Researcher: The target is a bacterial histidine phosphatase family protein. Its site mixes greasy side chains with exposed backbone, so a binder must cover the former while replacing the hydrogen bonds the latter makes with water.

The target sequence: MRLTAAQLTRLPQAAGTERLPVVCLARHGQTAWTISHQHTGVSDLPLTAAGEAEAIRLGERIFGRIFAAVFTSPSQRAVRTCELAGFGSEAVVEPDLAEWNYGAYEGRTTAEIHAERPGWQLFRDGCPSGESPEEVAARADRVIRGVQAIGGDVLLFSSGHFLRMFAARWLGLEPVAGRYFVLGTASLSEMGYEHDRSEPVIRIWDEMHHERADTQHAPERETT

The starting 64-residue minibinder: VTLDLDAVHDPESRERQFAALDEARRSGELSDGTVRAARRLVVRALAAYEREHGLPMESALALL

Co-folded model of the target and the binder:
Amino acid sequence: MRLTAAQLTRLPQAAGTERLPVVCLARHGQTAWTISHQHTGVSDLPLTAAGEAEAIRLGERIFGRIFAAVFTSPSQRAVRTCELAGFGSEAVVEPDLAEWNYGAYEGRTTAEIHAERPGWQLFRDGCPSGESPEEVAARADRVIRGVQAIGGDVLLFSSGHFLRMFAARWLGLEPVAGRYFVLGTASLSEMGYEHDRSEPVIRIWDEMHHERADTQHAPERETT
Amino acid sequence: VTLDLDAVHDPESRERQFAALDEARRSGELSDGTVRAARRLVVRALAAYEREHGLPMESALALL
Repeated sequence: MRLTAAQLTRLPQAAGTERLPVVCLARHGQTAWTISHQHTGVSDLPLTAAGEAEAIRLGERIFGRIFAAVFTSPSQRAVRTCELAGFGSEAVVEPDLAEWNYGAYEGRTTAEIHAERPGWQLFRDGCPSGESPEEVAARADRVIRGVQAIGGDVLLFSSGHFLRMFAARWLGLEPVAGRYFVLGTASLSEMGYEHDRSEPVIRIWDEMHHERADTQHAPERETT
Repeated sequence: VTLDLDAVHDPESRERQFAALDEARRSGELSDGTVRAARRLVVRALAAYEREHGLPMESALALL
């Protein structure tokens, strides 16, 4: 994890009096392969038009929030989500935020993989010629160590399987536990603490843009 | 200046980073308060590394 001079100026300067910090996790917006459910690791797909709209709405949900540091996965889908959310100028690329390297399973659906390997589970088995669960957990542990050391609020833009592993590791769970979390495109989640820094918790998980305000097709469109 | 928190466990890398912070203070790139906060960040990252790897926290304590 690398910090720029601009991020260093945002560090908490008062020792031992900071409120408990949060780590905000943002999954990138929709791509063609999130629609088709294809594993997207190293394949550098762009956002769809709907994915760009999702990223803008994600930015509206965190508008006015101040972060000590902002990091993004190197993928264009994550960088573009970060830019459209309003954090492009302050974000630093963090390679450890990259999505799971699916190796031989890149571009395949779970159904296609199960046709050849019944009972395959990513968080248990990993991917041939790709990453093991332990390798992804090690990357997550490095990011966790860095964000905890920062001591202020941090925003991370990344991909679904990495962020699920991050959450499992934040709670001190084994890598296999990442299978129990699900995460939508352009969702926002918050890692934090309950009473003190020895008590890591998930504060908010998988907060989605609520379509009810704009997708109920309520009379509001008719009255405006 | 840029800090690399993944390299703070290496004494030579850590010394180079402290020297870079001192130069950033002298040049006016960073304030004294920012340099102090950045040094505290390096110490916290080192302590976290030593704890994760089951190492004695002697290096982190020596920097306090």

How does it meet that problem?

Modeller: Every structure and binding effect here is computed, not measured. The binder's first residues pair with the target's N-terminal strand, and binder Asp4 forms a salt bridge with target Arg2. The binder's second helix lies across target Leu8, Leu11, Arg145, Ala149 and Ile150. Each mutant is built on and compared with the reference, the best design so far.

Researcher: What do L3F and Y49R do?

Modeller: Predicted affinity falls. Binder Leu3 sits in the paired strand against target Leu8, while Tyr49, on the binder's helix, rests on target Arg145. The mutant cannot be placed reliably, but phenylalanine may crowd the strand, or the arginines may repel each other.

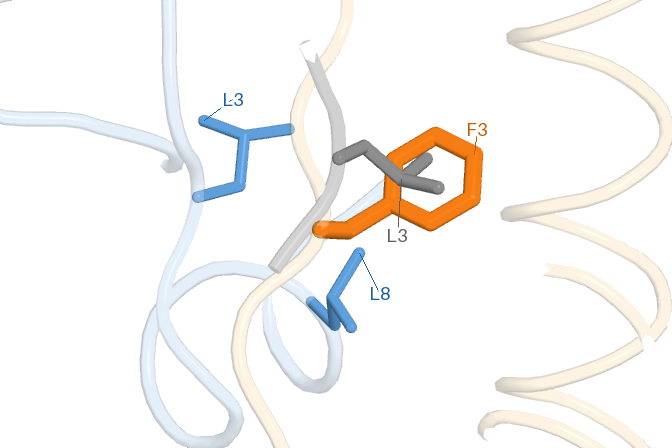
L3F beside target Leu3 and Leu8, with the old side chain gray, the new one orange and target residues blue. The close-ups each come from a single predicted structure, whose polar contacts are dashed; a bond that most other predictions lack is treated as absent in the text.

Researcher: And R36T with R44L?

Modeller: This mutant underperforms in silico. On the binder's helix, Arg36 has no lasting partner and Arg44 leans on target Ala149. No dependable arrangement emerges, so losing arginine's reach is only a possible cause.

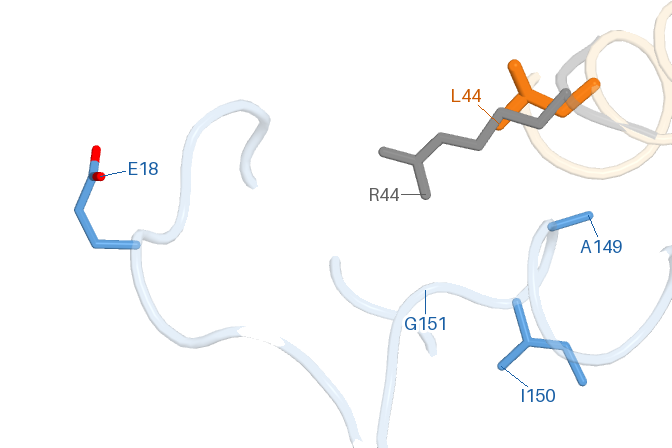
R44L near target Glu18, Ala149, Ile150 and Gly151.

Researcher: What about A38I with R44M?

Modeller: It is predicted to bind more weakly, so the start remains the reference. Binder Ala38 only grazes target Leu8 and Leu11, and the new contacts are uncertain. Both mutants with a nonpolar residue at 44 lose ground, suggesting that arginine's polar tip matters, though neither isolates it.

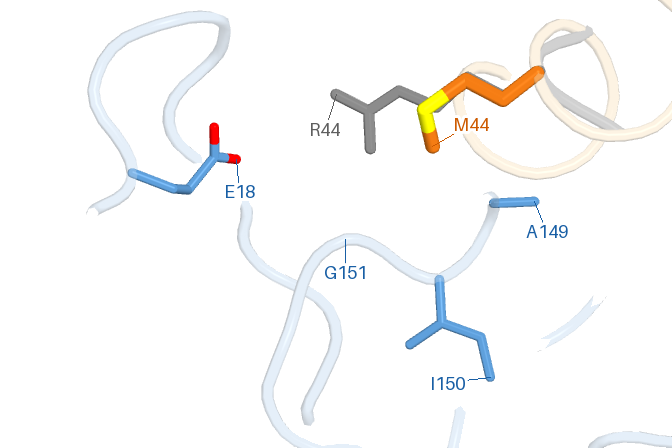
R44M laid onto the reference pose, near target Ala149 and Ile150.

Researcher: How do A60Y and L64Y fare?

Modeller: Predicted affinity rises, and this becomes the reference. Neither position in the binder's tail had a steady contact. Now Tyr60 lies against target Val92 and Val93 and makes a backbone hydrogen bond with Glu94, while Tyr64 covers target Ile150. The broad rings plausibly anchor the tail on these nonpolar patches, though their contributions cannot be separated.

The binder also shifts. Its Ser59 hydrogen-bonds to target Glu94, its Arg40 bonds to the backbone of target Ile150, and its Asp6 escapes the like charge of Glu94. In exchange, binder Leu5 and Leu41 leave target Leu3.

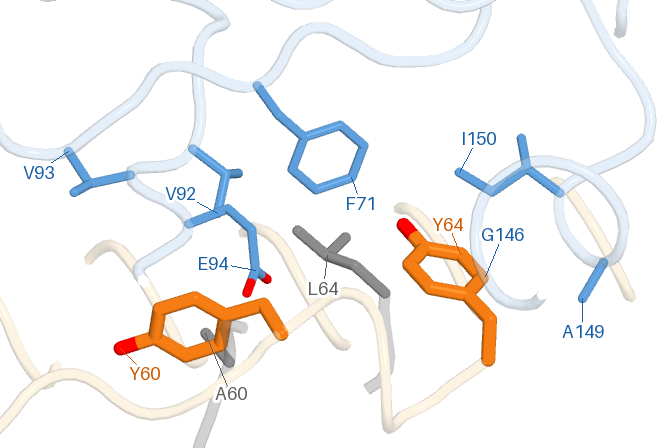
A60Y and L64Y near target Val92, Val93, Glu94 and Ile150, with the old binder laid onto the new pose.

Researcher: And R40Y with A47Q?

Modeller: The mutant is predicted to bind far more tightly, and both changes join the reference. Binder Arg40 touched target Ala68 and Ile150. Tyr40 instead rests on target Ala68 and Ala69 and hydrogen-bonds to the backbone of Val70 and Glu90. Binder Gln47 keeps alanine's contact with target Val92, reaches Val93 and bonds to its backbone. Each pairs a packing surface with a polar tip, which probably suits an exposed strand, but neither can take sole credit.

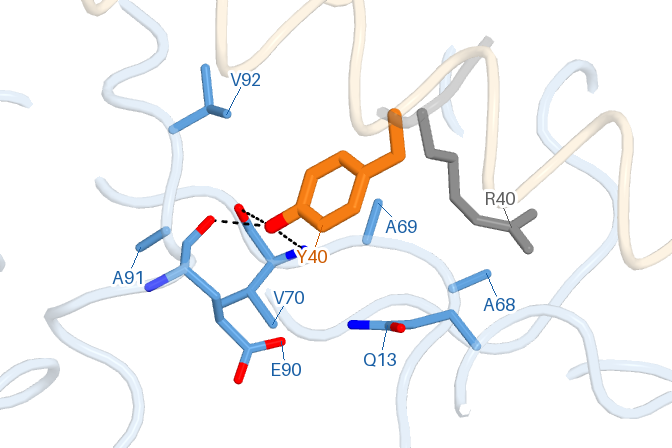
R40Y among target Ala68, Ala69, Val70 and Glu90.

Researcher: What happens with D6G and Y60D?

Modeller: Predicted affinity falls sharply. In the reference, binder Asp6 bonds to the backbone of target Met1, and binder Tyr60 covers target Val92. The mutant's placement is unresolved. Glycine may loosen its loop, while aspartate removes the ring and could bring negative charge near target Glu94.

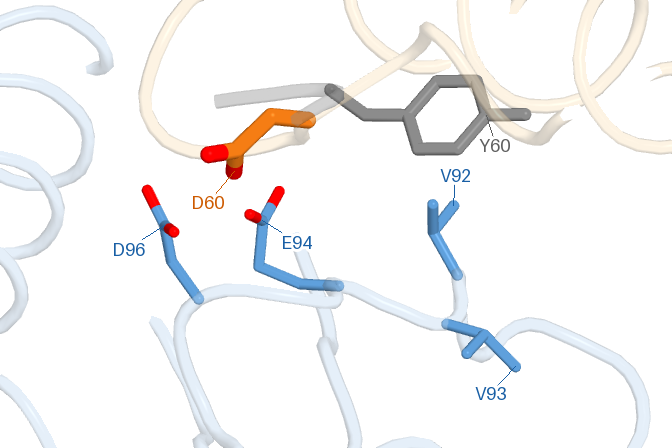
Y60D laid onto the reference pose, near target Val92, Glu94 and Asp96.

Researcher: V1Q and L61Q?

Modeller: They underperform by a wide margin in silico, with no trustworthy placement. Binder Val1 bonds to target Ala5 through its backbone, which glutamine could also do. Binder Leu61, however, nestles among target Phe71, Val143, Gly146 and Val147. A polar amide in that greasy pocket seems the likelier problem.

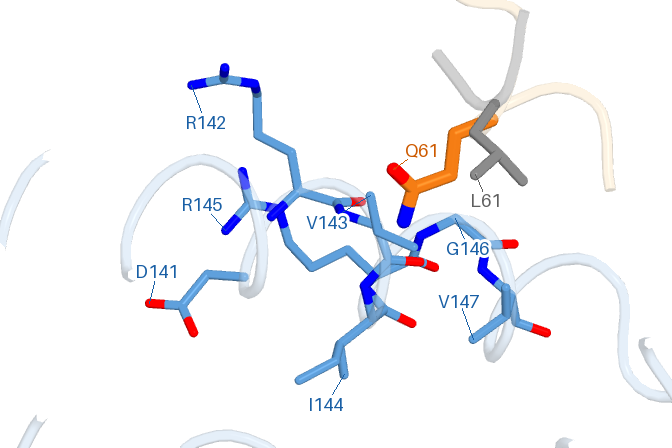
L61Q laid onto the reference pose, beside target Val143, Gly146 and Val147.

Researcher: How about A37N with E58F?

Modeller: This pair is predicted to bind much more weakly. Binder Ala37 fits against target Leu11, Gln13 and Ala14, and Asn37 trades that fit for a hydrogen bond to the backbone of target Pro12. Binder Thr34, Tyr40 and Arg44 also lose contacts, suggesting that the extra bulk disturbs the helix. Binder position 58 merely brushes the target, at Pro95 before and Val93 after.

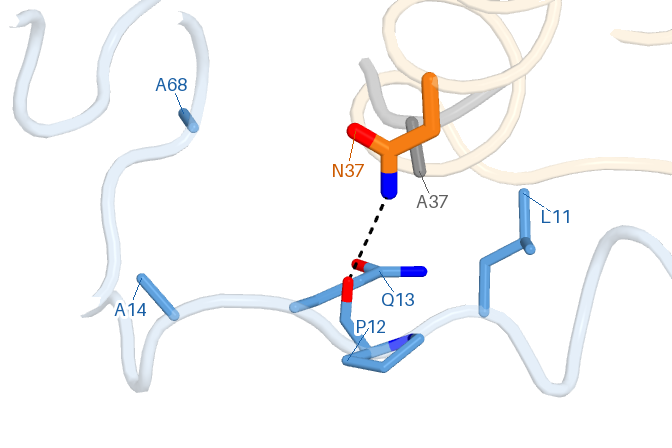
A37N beside target Leu11, Pro12, Gln13 and Ala14.

Researcher: What do R44H and L61N give?

Modeller: A large fall in predicted affinity. By now binder Arg44 hydrogen-bonds to the backbone of target Ser89 and Glu90, which the shorter histidine may not reach. Asparagine at 61, like glutamine, would be polar in a nonpolar pocket. Both are inferences, since the mutant's geometry is uncertain.

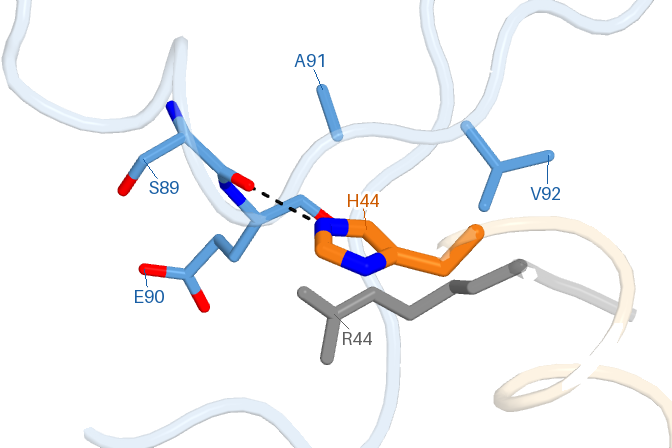
R44H near target Ser89, Glu90, Ala91 and Val92.

Researcher: And M57V with Y60R?

Modeller: The mutant strongly underperforms in silico. Binder Val57 keeps methionine's contact with target Val93. Binder Arg60 only skims target Glu94, losing the backbone bond there and tyrosine's contact with Val92. As with aspartate, a charge appears to be a poor substitute for the ring, even one opposite to the nearby glutamate's.

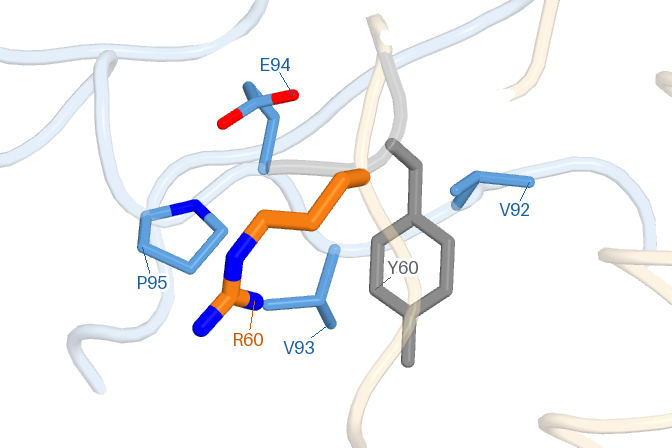
Y60R beside target Val92, Val93, Glu94 and Pro95.

Researcher: What about T34L and Y40K?

Modeller: Binding is predicted to be far weaker. Binder Thr34 sits against target Leu8 and Thr9, where leucine might be too large. Lysine at 40 lacks the rigid ring that holds tyrosine's hydroxyl by the target's backbone. The earlier arginine also belonged to a design with lower predicted affinity, but there is no reliable structure to confirm this reading.

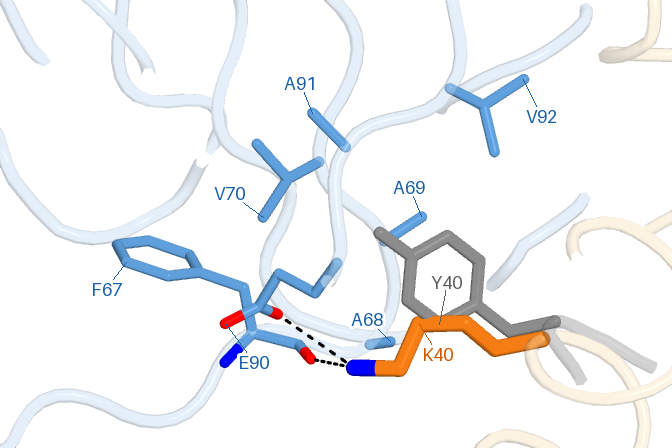
Y40K near target Ala68, Ala69, Val70 and Glu90.

Researcher: L5F with L30Y?

Modeller: Predicted affinity falls. Binder Phe5 keeps leucine's backbone bond with target Met1 and adds packing against Met1 and Leu3. Binder Tyr30 touches target Ala5, just as leucine did. These contacts do not explain the loss.

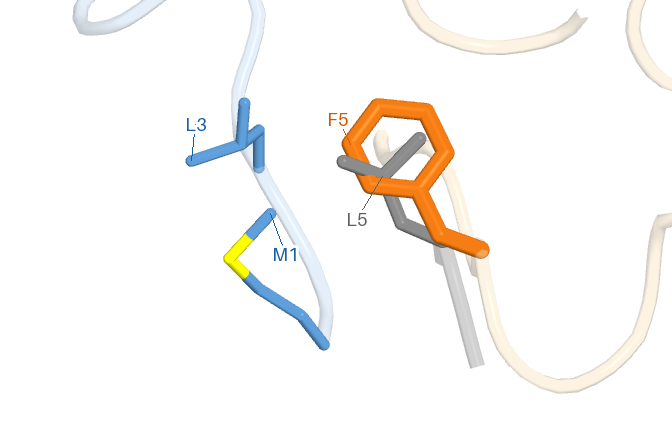
L5F beside target Met1 and Leu3.

Researcher: How do Q47F and S59K fare?

Modeller: They underperform heavily in silico, and the binding geometry is unclear. Phenylalanine cannot make the side-chain hydrogen bond that binder Gln47 offers the backbone of target Val93. Lysine could attract target Glu94, but may be too long to replace the close bond made by binder Ser59.

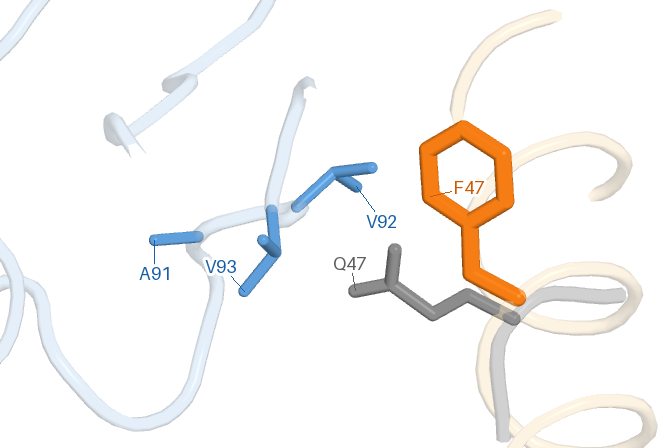
Q47F laid onto the reference pose, near target Ala91, Val92 and Val93.

Researcher: And L3K with L5Q?

Modeller: The mutant is predicted to bind much more weakly and has no well-defined position. These binder leucines make backbone bonds with target Leu3 and Met1, which the replacements could keep in principle. Side chains therefore probably matter too, perhaps through the nonpolar contact between binder Leu3 and target Leu8.

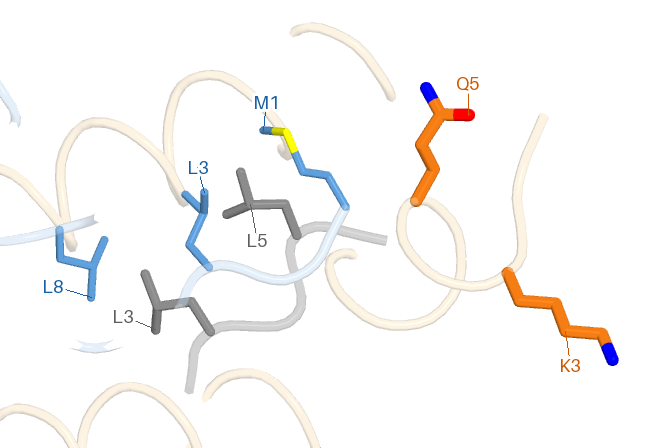
L3K and L5Q laid onto the reference pose, beside target Met1, Leu3 and Leu8.

Researcher: What do A37T and S59A do?

Modeller: Predicted affinity falls steeply. Binder Thr37 loses alanine's snug fit and only grazes target Pro12 and Ile150, while binder Ala59 has no hydroxyl for target Glu94. The whole binder shifts, exchanging contacts along its helix. Together with A37N, this suggests little room at 37, although the lost serine bond may matter as much.

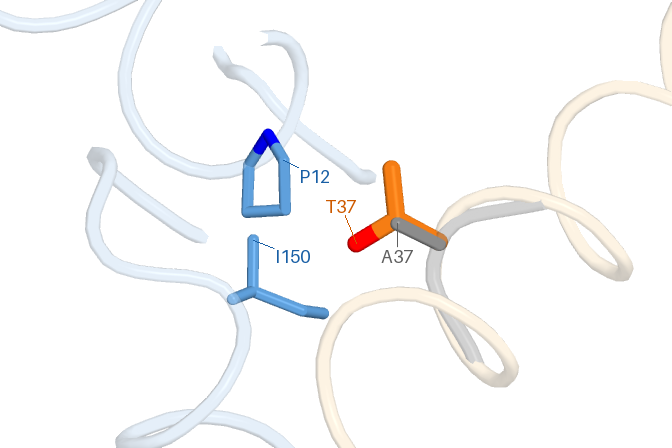
A37T near target Pro12 and Ile150, with the old binder laid onto the new pose.

Researcher: Q47Y and M57I?

Modeller: This mutant greatly underperforms in silico. Binder Gln47 and Met57 both touch target Val93 in the reference, but their replacements cannot be located with confidence. Tyrosine, like phenylalanine, may be too bulky where the amide fits, and branched isoleucine may also disturb the loop.

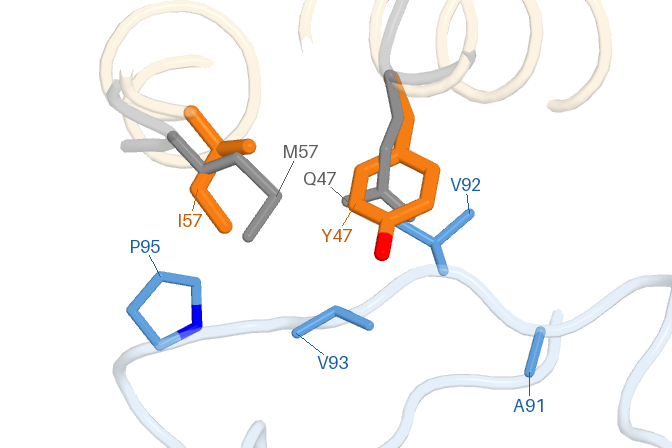
Q47Y and M57I laid onto the reference pose, near target Val92, Val93 and Pro95.

Researcher: How about L3P with E29Y?

Modeller: It is predicted to bind far more weakly. Binder Glu29 scarcely reaches target Ala5, whereas binder Leu3 pairs backbone to backbone with target Leu3. Proline lacks an amide hydrogen and fits strands poorly, so broken pairing is a plausible cause, though the modelled complex is too uncertain to show it.

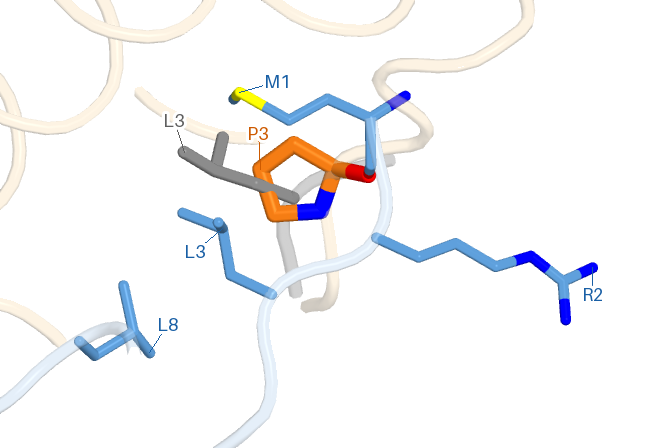
L3P beside target Met1, Arg2, Leu3 and Leu8.

Researcher: And L41F with L61S?

Modeller: Predicted affinity falls a long way, and no clear arrangement emerges. Binder Leu41 meets target Leu11, where phenylalanine could crowd the helix. Serine at 61 would leave the pocket by target Phe71 underfilled. Every polar replacement of Leu61 accompanies a large predicted loss, though always alongside another change.

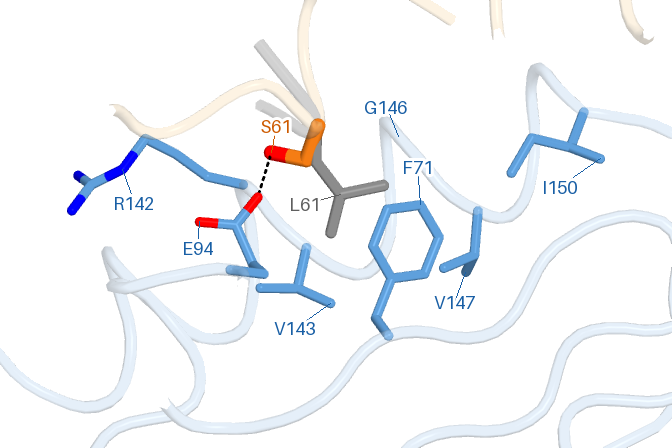
L61S among target Phe71, Val143, Gly146 and Val147.

Researcher: Which design is best overall?

Modeller: The reference carrying R40Y, A47Q, A60Y and L64Y. It is predicted to bind far more tightly than the start, with a confidently modelled interface.

Its sequence: VTLDLDAVHDPESRERQFAALDEARRSGELSDGTVRAARYLVVRALQAYEREHGLPMESYLALY

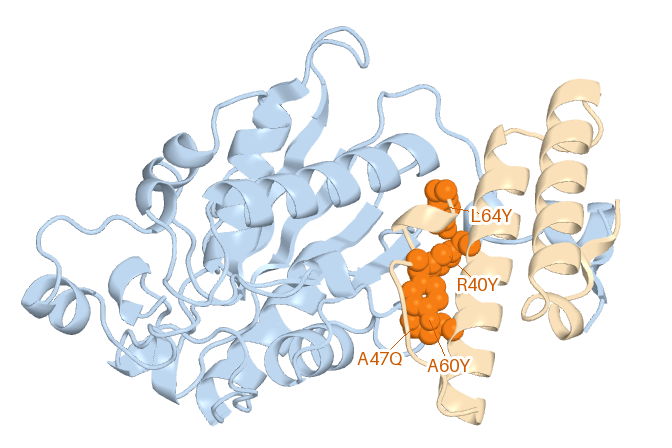
The whole final complex, with the target pale blue, the binder pale orange and the side chains that differ from the start as orange spheres.

Researcher: So what does this target want from a binder?

Modeller: The predictions favor a strand, a helix and a tail acting together. The binder's strand pairs with the target's N-terminus, with leucine at 3 against target Leu8 and aspartate at 4 by target Arg2. Its helix does best with a small alanine at 37, and with Tyr40, Arg44 and Gln47 offering hydrogen bonds to the target's exposed backbone. In its tail, Leu61 fills the nonpolar pocket, Tyr60 and Tyr64 cover target Val92 and Ile150, and Ser59 bonds to target Glu94.

Because the changes come in pairs, preferences at single positions remain inferences. With that limit, the predictions argue against proline, lysine or phenylalanine at 3, extra bulk at 37, charged residues at 40 or 60, shorter side chains at 44, aromatic rings at 47 and polar residues at 61.